# Nanobody mutations against an Archaeoglobaceae RelE/StbE toxin

The target is the RelE/StbE replicon stabilization toxin from Archaeoglobaceae: MKIYLDRDAAKQVKKLKEDERSRILRRIKALEVDPFLGKKLKGRENTYSLRVGKFRAIYEIHADRDEIWVLKIDLRSRVYDRI

The starting nanobody, numbered sequentially along its chain: QVQLVESGGGLVQAGDSLRLSCAASGRTSGLQTLAWFRQAPGKEREFVAAIIEVEGSTYYADSVRGRFTISKDNAKNTVNLRMNSLKSEDTAIYYCAADGALLPLGLYTASSYRYWGQGTQVTVSS

Predicted structure:
Amino acid sequence: MKIYLDRDAAKQVKKLKEDERSRILRRIKALEVDPFLGKKLKGRENTYSLRVGKFRAIYEIHADRDEIWVLKIDLRSRVYDRI
Amino acid sequence: QVQLVESGGGLVQAGDSLRLSCAASGRTSGLQTLAWFRQAPGKEREFVAAIIEVEGSTYYADSVRGRFTISKDNAKNTVNLRMNSLKSEDTAIYYCAADGALLPLGLYTASSYRYWGQGTQVTVSS
């Protein structure tokens, strides 16, 4: 599966400190091998939450297109404000 | 729609340096993985170097590590390949490639990339 960052997620990653950015991207890259690393979110079809320390990455699996879309990366307390 | 145009190829002698540039135009804001590939006569297109935009990390084929440097100039929207200590085996057509995905394992594989330039010839004589 190809892994895409939505515009918001890409901006959020660029704002992170280097060590945080590296850790988050390493976990996101692991989705290529195991798309189900995150926990399934209630109330959203094919949507998952991937924990990386104090951050969460929200992503969708689009199996029909062989794509994974990372929608949002933010602090745990803020990541759910827009879901 | 993205267009990629390579420049900077030419004929050089072994030991020389050369700098390739790839100008990207169109809807470039979504590109995440940018790479150089090369194809020698009678061979398959092979990976040379890549950069992942959001990560800033660079990746190199073993045959060029330590000699070649990939970089991105955001102001000019170009991806550059600085090639030092050129060898006759570096003779090839060099292609710029780009994709919107991160391509963690796919960055080494030509079929993973959606956008391609026309190529620029590099010839290293000894």

All structures and effects described here come from a prediction model and may not match real binding.

## Val54Leu + Asp99Tyr

The binder's Val54 (CDR2) rests against target Leu5, Ala10, Val13 and Leu25, while Asp99 (CDR3) forms a salt bridge with target Lys2. What happens with leucine and tyrosine in their places?

The calculation strongly disfavors the pair, so the starting design stays. No reliable binding arrangement emerges. Leucine may crowd the hydrophobic patch, and tyrosine lacks the charge to pair with Lys2.

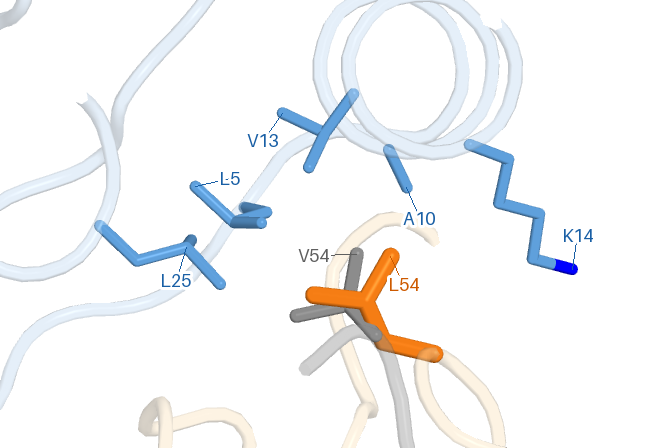
Val54Leu near target Leu5, Ala10, Val13 and Leu25, with the old side chain gray, the new one orange and target residues blue. Each close-up shows one of several predicted models, with close polar atoms joined by dashes; some don't hold up in repeat predictions, and the text doesn't count them.

## Val54Ile + Ala101Gly + Ser112Asp

Val54 occupies that patch, Ala101 touches target Lys2 and Tyr4, and Ser112 has a backbone hydrogen bond with Lys2. How does changing all three play out?

The variant is far less likely to bind, by the model, and is dropped. Its placement is uncertain, but glycine may give up useful packing and loosen CDR3.

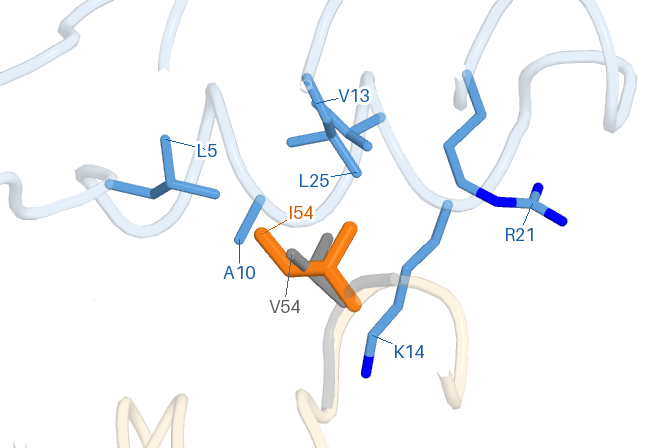
Val54Ile, overlaid on the earlier pose, near target Leu5, Val13 and Leu25.

## Tyr59Asn + Ala101Arg + Pro104Gly

Tyr59 (CDR2) hydrogen-bonds to target Lys29, Ala101 meets Lys2 and Tyr4, and Pro104 lies against Lys29 and Glu32. What do these mutations do?

A much weaker binder is expected, and the starting design stands. The model cannot dock the variant convincingly. Asparagine may fall short of Lys29, and arginine brings bulk and positive charge close to Lys2.

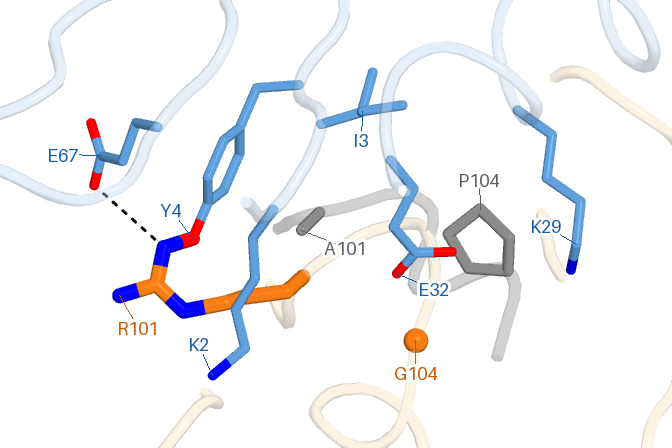
Ala101Arg and Pro104Gly with target Lys2, Tyr4, Lys29 and Glu32.

## Tyr59Gln + Asp99Met + Ala101Lys

Tyr59 bonds to target Lys29, and Asp99 and Ala101 both engage Lys2. How do glutamine, methionine and lysine fare there?

The modelled interface deteriorates sharply, and nothing is kept. With no dependable structure, the reason is an inference: losing an acid and adding a base could turn attraction to Lys2 into repulsion.

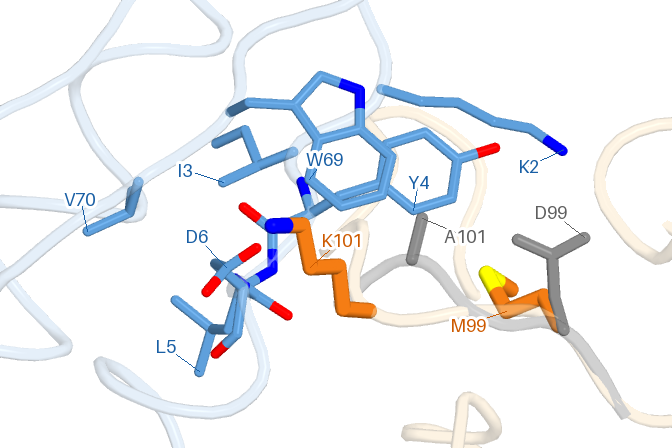
Ala101Lys and Asp99Met, overlaid on the earlier pose, near target Lys2, Ile3 and Tyr4.

## Ser29Asp + Ser112Gln

The binder's Ser29 (CDR1) has no consistent contact, and Ser112 has its backbone bond with target Lys2. What follows from replacing both?

The calculation favors this variant, which becomes the best design so far. Asp29 forms a salt bridge with target Arg7, and Gln112 retains the backbone bond. The added charge pair is a plausible reason, though neither mutation is tried alone.

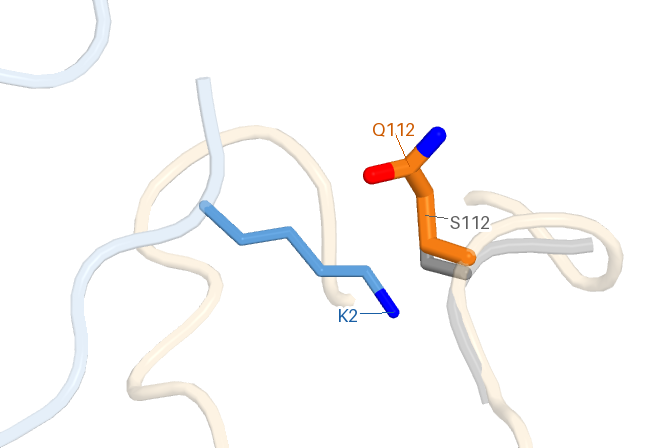
Ser112Gln beside target Lys2.

## Asp99Glu + Pro104Glu + Gly106Ala

Asp99 pairs with target Lys2, Pro104 touches Lys29 and Glu32, and Gly106 only grazes Glu32. What is the effect of two glutamates and an alanine?

This variant is less likely to bind, by the model, and is set aside. Glu99 keeps the salt bridge and hydrogen-bonds to Tyr4, Glu104 pairs with Lys29, and Ala106 still grazes Glu32. These gains do not explain the result, although Glu104 loses proline's contact with the like-charged Glu32.

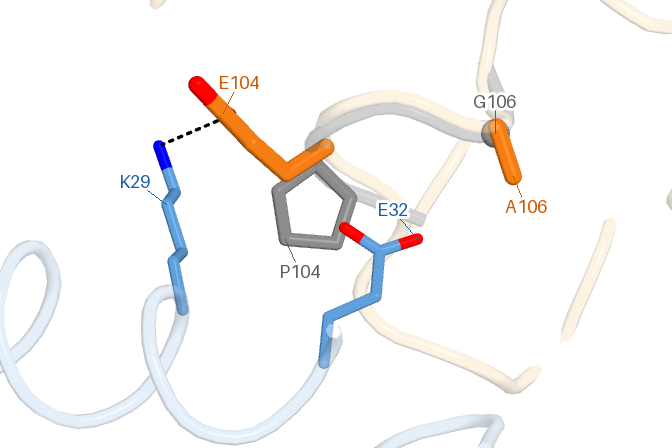
Pro104Glu and Gly106Ala with target Lys29 and Glu32.

## Asp99Tyr + Leu102Ala + Leu103Met

Asp99 and Leu103 contact target Lys2. Leu102 bonds backbone to backbone with target Ile3 and nestles against Ile3 and Leu5. What if all three change?

The modelled interface deteriorates greatly, so the step 5 design remains. No trustworthy complex is predicted. Tyrosine again removes the charge facing Lys2, and alanine probably covers less hydrophobic surface than leucine.

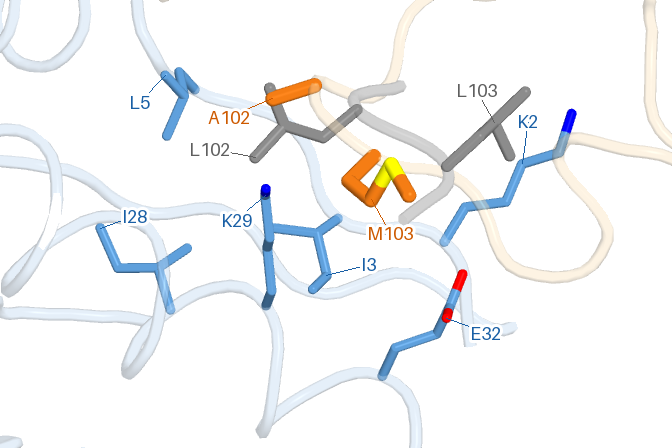
Leu103Met and Leu102Ala, overlaid on the earlier pose, near target Lys2, Ile3 and Leu5.

## Glu55Met + Ala101Leu

Glu55 (CDR2) touches target Leu25 and forms a salt bridge with Lys29, while Ala101 sits against Lys2 and Tyr4. How does a more hydrophobic pair compare?

It is heavily disfavored by the calculation and discarded. Met55 keeps the Leu25 contact but loses the salt bridge. The binder shifts: Leu101 takes over the Ile3 backbone bond, Leu102 leaves Leu5, and binder Arg27 approaches the like-charged target Arg65. The larger residue at 101 may push the loop out of register.

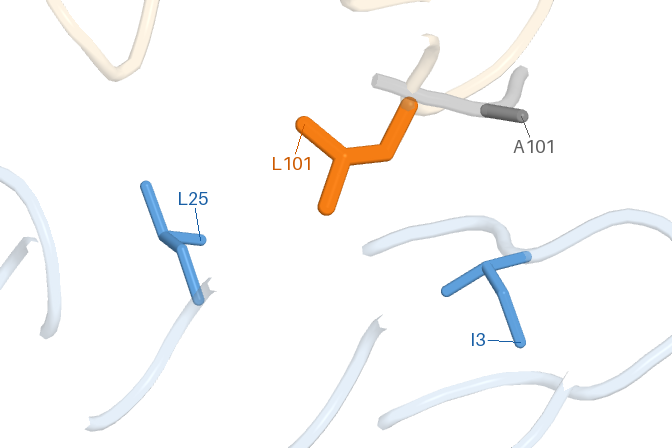
Ala101Leu near target Ile3 and Leu25, with the old binder overlaid on the new pose.

## Leu103Phe + Gln112His

Leu103 leans on target Lys2, and Gln112 has a backbone bond with the same residue. What do two ring-bearing side chains do here?

The result is expected to be a weaker binder and is not kept. Phe103 still meets Lys2, but His112 only brushes it. The lost hydrogen bond may account for the decline.

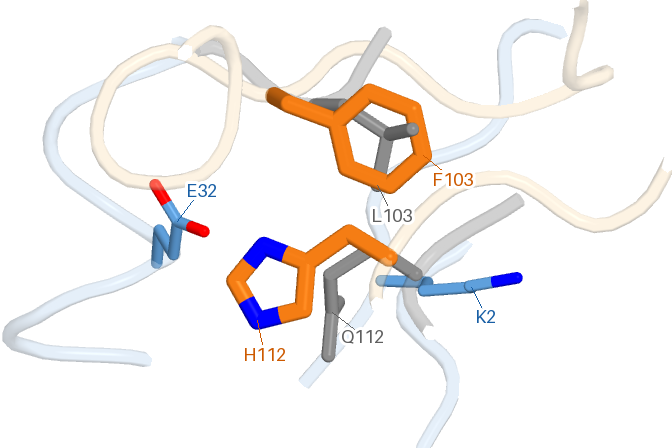
Leu103Phe and Gln112His with target Lys2 and Glu32.

## Leu102Glu + Leu103Ile + Pro104Val

Leu102 contacts target Ile3 and Leu5, Leu103 contacts Lys2, and Pro104 contacts Lys29 and Glu32. What comes of rewriting this stretch?

By the model, binding becomes far less likely, and the best design so far is unchanged. The variant finds no settled position. Glutamate would put a charge against hydrophobic residues, and two β-branched neighbors could strain the loop.

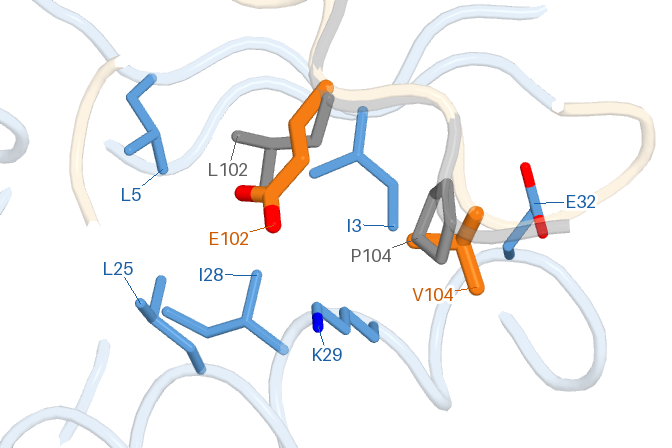
Leu102Glu and Pro104Val, overlaid on the earlier pose, near target Ile3, Leu5, Lys29 and Glu32.

## Asp99Gly + Leu102Phe + Leu103Ser

Asp99 and Leu103 engage target Lys2, with Leu102 against Ile3 and Leu5. How does the loop respond to glycine, phenylalanine and serine?

The calculation disfavors this set by a wide margin, and it is dropped. The docking is too uncertain to show contacts. Both small residues probably offer Lys2 less, while phenylalanine may fit leucine's space poorly.

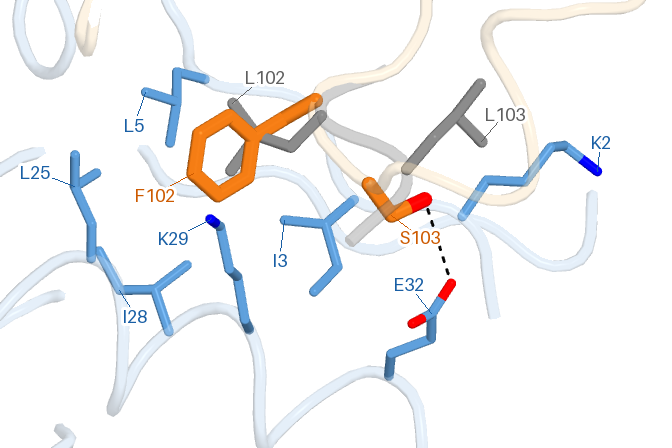
Leu102Phe and Leu103Ser with target Lys2, Ile3 and Leu5.

## Val54Tyr + Pro104Leu

Val54 now touches target Leu5, Val13 and Leu25, and Pro104 touches Lys29 and Glu32. What happens when both grow?

The modelled interface deteriorates, leaving the step 5 design in place. Tyr54 trades Leu5 and Leu25 for Ala10, Lys14 and a backbone bond with Arg21, and binder Glu53 loses its salt bridge with Lys14. Leu104 keeps Lys29 and makes a backbone bond with Glu32. Tyrosine may be too large for valine's hydrophobic niche.

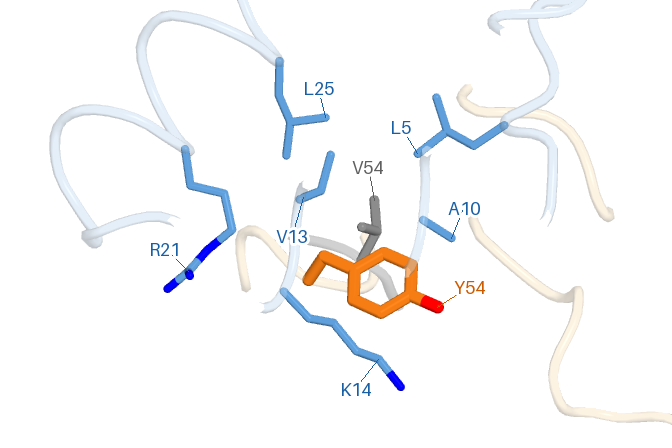
Val54Tyr among target Leu5, Ala10, Val13, Lys14, Arg21 and Leu25.

## Val54Trp + Asp99Tyr

Val54 sits among target Leu5, Val13 and Leu25, and Asp99 pairs with Lys2. How do aromatic residues fare at both sites?

A far weaker binder is expected, so neither is retained. The model offers no credible placement. Crowding by tryptophan, loss of the salt bridge, or both could be responsible.

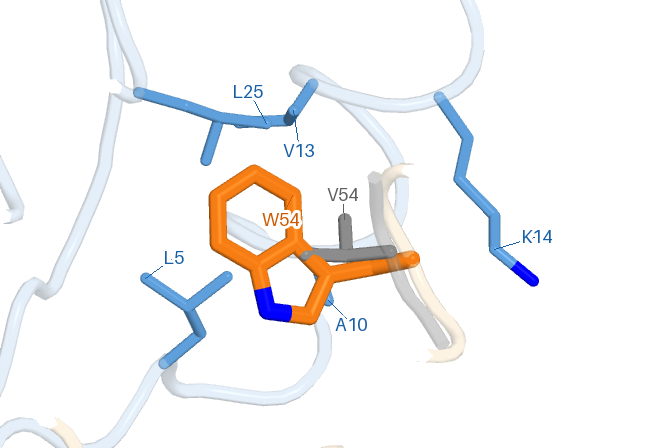
Val54Trp, overlaid on the earlier pose, near target Leu5, Val13 and Leu25.

## Val54Trp + Leu103His

With Val54 in the same niche and Leu103 against target Lys2, what do tryptophan and histidine do when Asp99 is left intact?

This pair is also strongly disfavored by the calculation and discarded. The binding mode is again unresolved. Every larger residue tried at 54 belongs to a disfavored variant, which suggests limited room, though His103 may contribute.

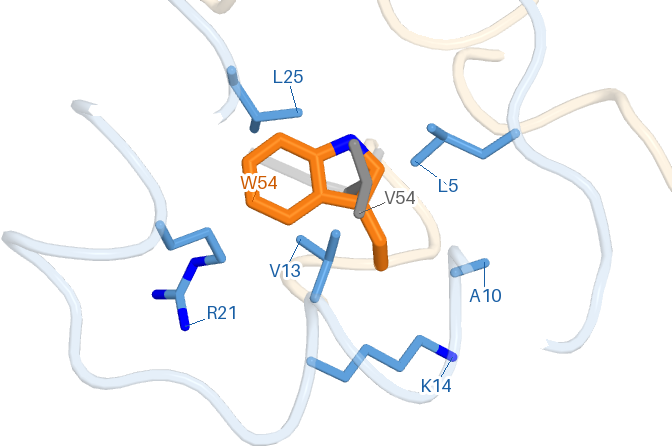
Val54Trp near target Leu5, Val13, Lys14 and Leu25.

## Gln32Glu + Pro104Gly + Gln112Ser

The binder's Gln32 (CDR1) grazes target Ala10, Pro104 touches target Lys29 and Glu32, and Gln112 has its backbone bond with Lys2. What results from mutating the first two and restoring serine at 112?

The variant is more likely to bind, by the model, and becomes the best design so far. Gly104 makes a backbone bond with target Glu32, Ser112 keeps the Lys2 bond, and the binder's new Glu32 has no lasting contact. Leu102 gains Lys29 but loses Leu5, while the Glu53–Lys14 and Leu103–Lys2 contacts fade.

Glycine may let the loop settle against the target helix. It also appears in the disfavored step 3, so its neighbors probably matter.

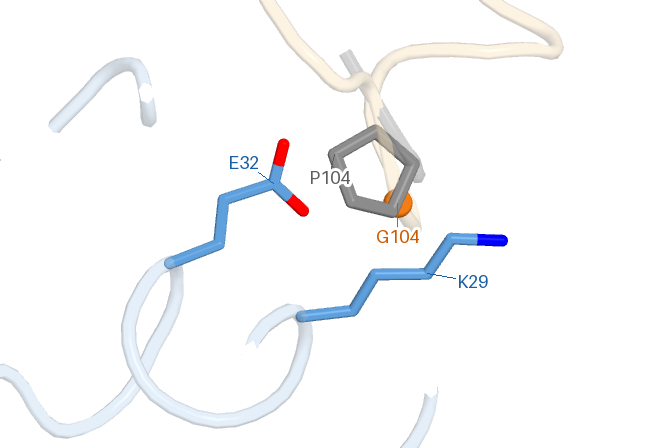
Pro104Gly beside target Lys29 and Glu32.

## Gly100Arg + Leu103Phe

In CDR3, Gly100 hardly reaches target Tyr4, and Leu103 now only skims Lys2, Lys29 and Glu32. What do larger side chains bring?

The modelled interface improves, and both mutations are kept. Arg100 lies against Tyr4, Phe103 lies against Lys2, and Leu102 regains Leu5. Both new residues could form cation–π contacts. Phe103 is also in the disfavored step 9, so any benefit may depend on its surroundings.

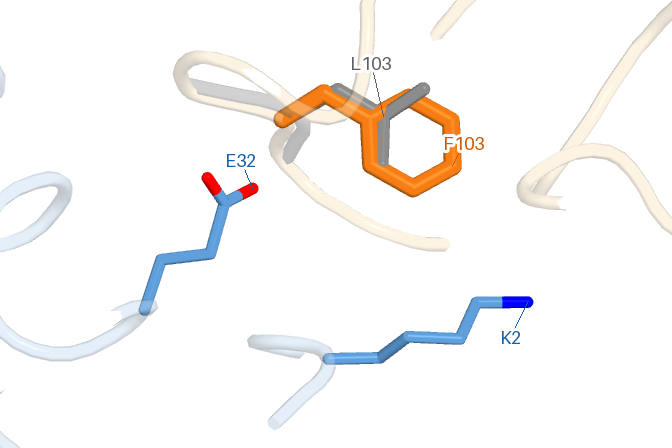
Leu103Phe with target Lys2 and Glu32.

## What does this target want from a binder?

The best design overall carries Ser29Asp + Gln32Glu + Gly100Arg + Leu103Phe + Pro104Gly and is expected to be a much stronger binder than the start: QVQLVESGGGLVQAGDSLRLSCAASGRTDGLETLAWFRQAPGKEREFVAAIIEVEGSTYYADSVRGRFTISKDNAKNTVNLRMNSLKSEDTAIYYCAADRALFGLGLYTASSYRYWGQGTQVTVSS

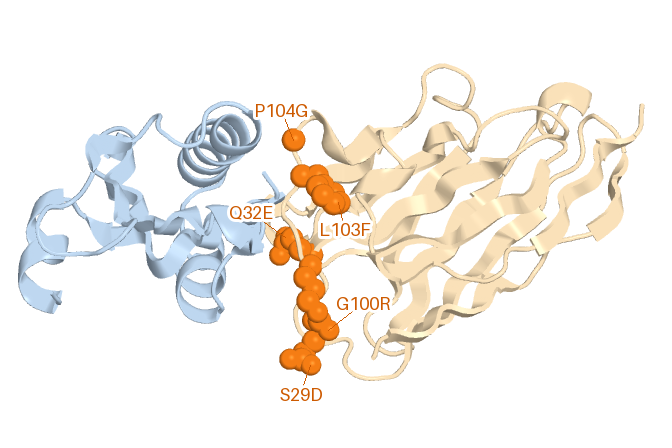
The final complex, with the target pale blue, the binder pale orange and side chains that differ from the start as orange spheres.

Because the mutations come in groups, preferences at single positions are inferences. Along the target's first strand, the predictions favor an acid at binder position 99 for Lys2, a small Ala101, and Arg100 and Phe103 covering Tyr4 and Lys2. Leu102 supplies a backbone bond to Ile3 and a hydrophobic side chain for Leu5, while Ser112 holds a backbone bond with Lys2.

On the helices, they favor compact Val54 near target Val13 and Leu25, with acidic Glu55 and hydrogen-bonding Tyr59 facing Lys29. Gly104, Leu105 and Gly106 reach target Glu32 through backbone bonds.

The predictions disfavor variants that enlarge binder positions 54 or 101, remove the charge at 55 or 99, or replace Tyr59 or Leu102. Extra bulk appears best placed at 100 and 103, where existing contact is loose.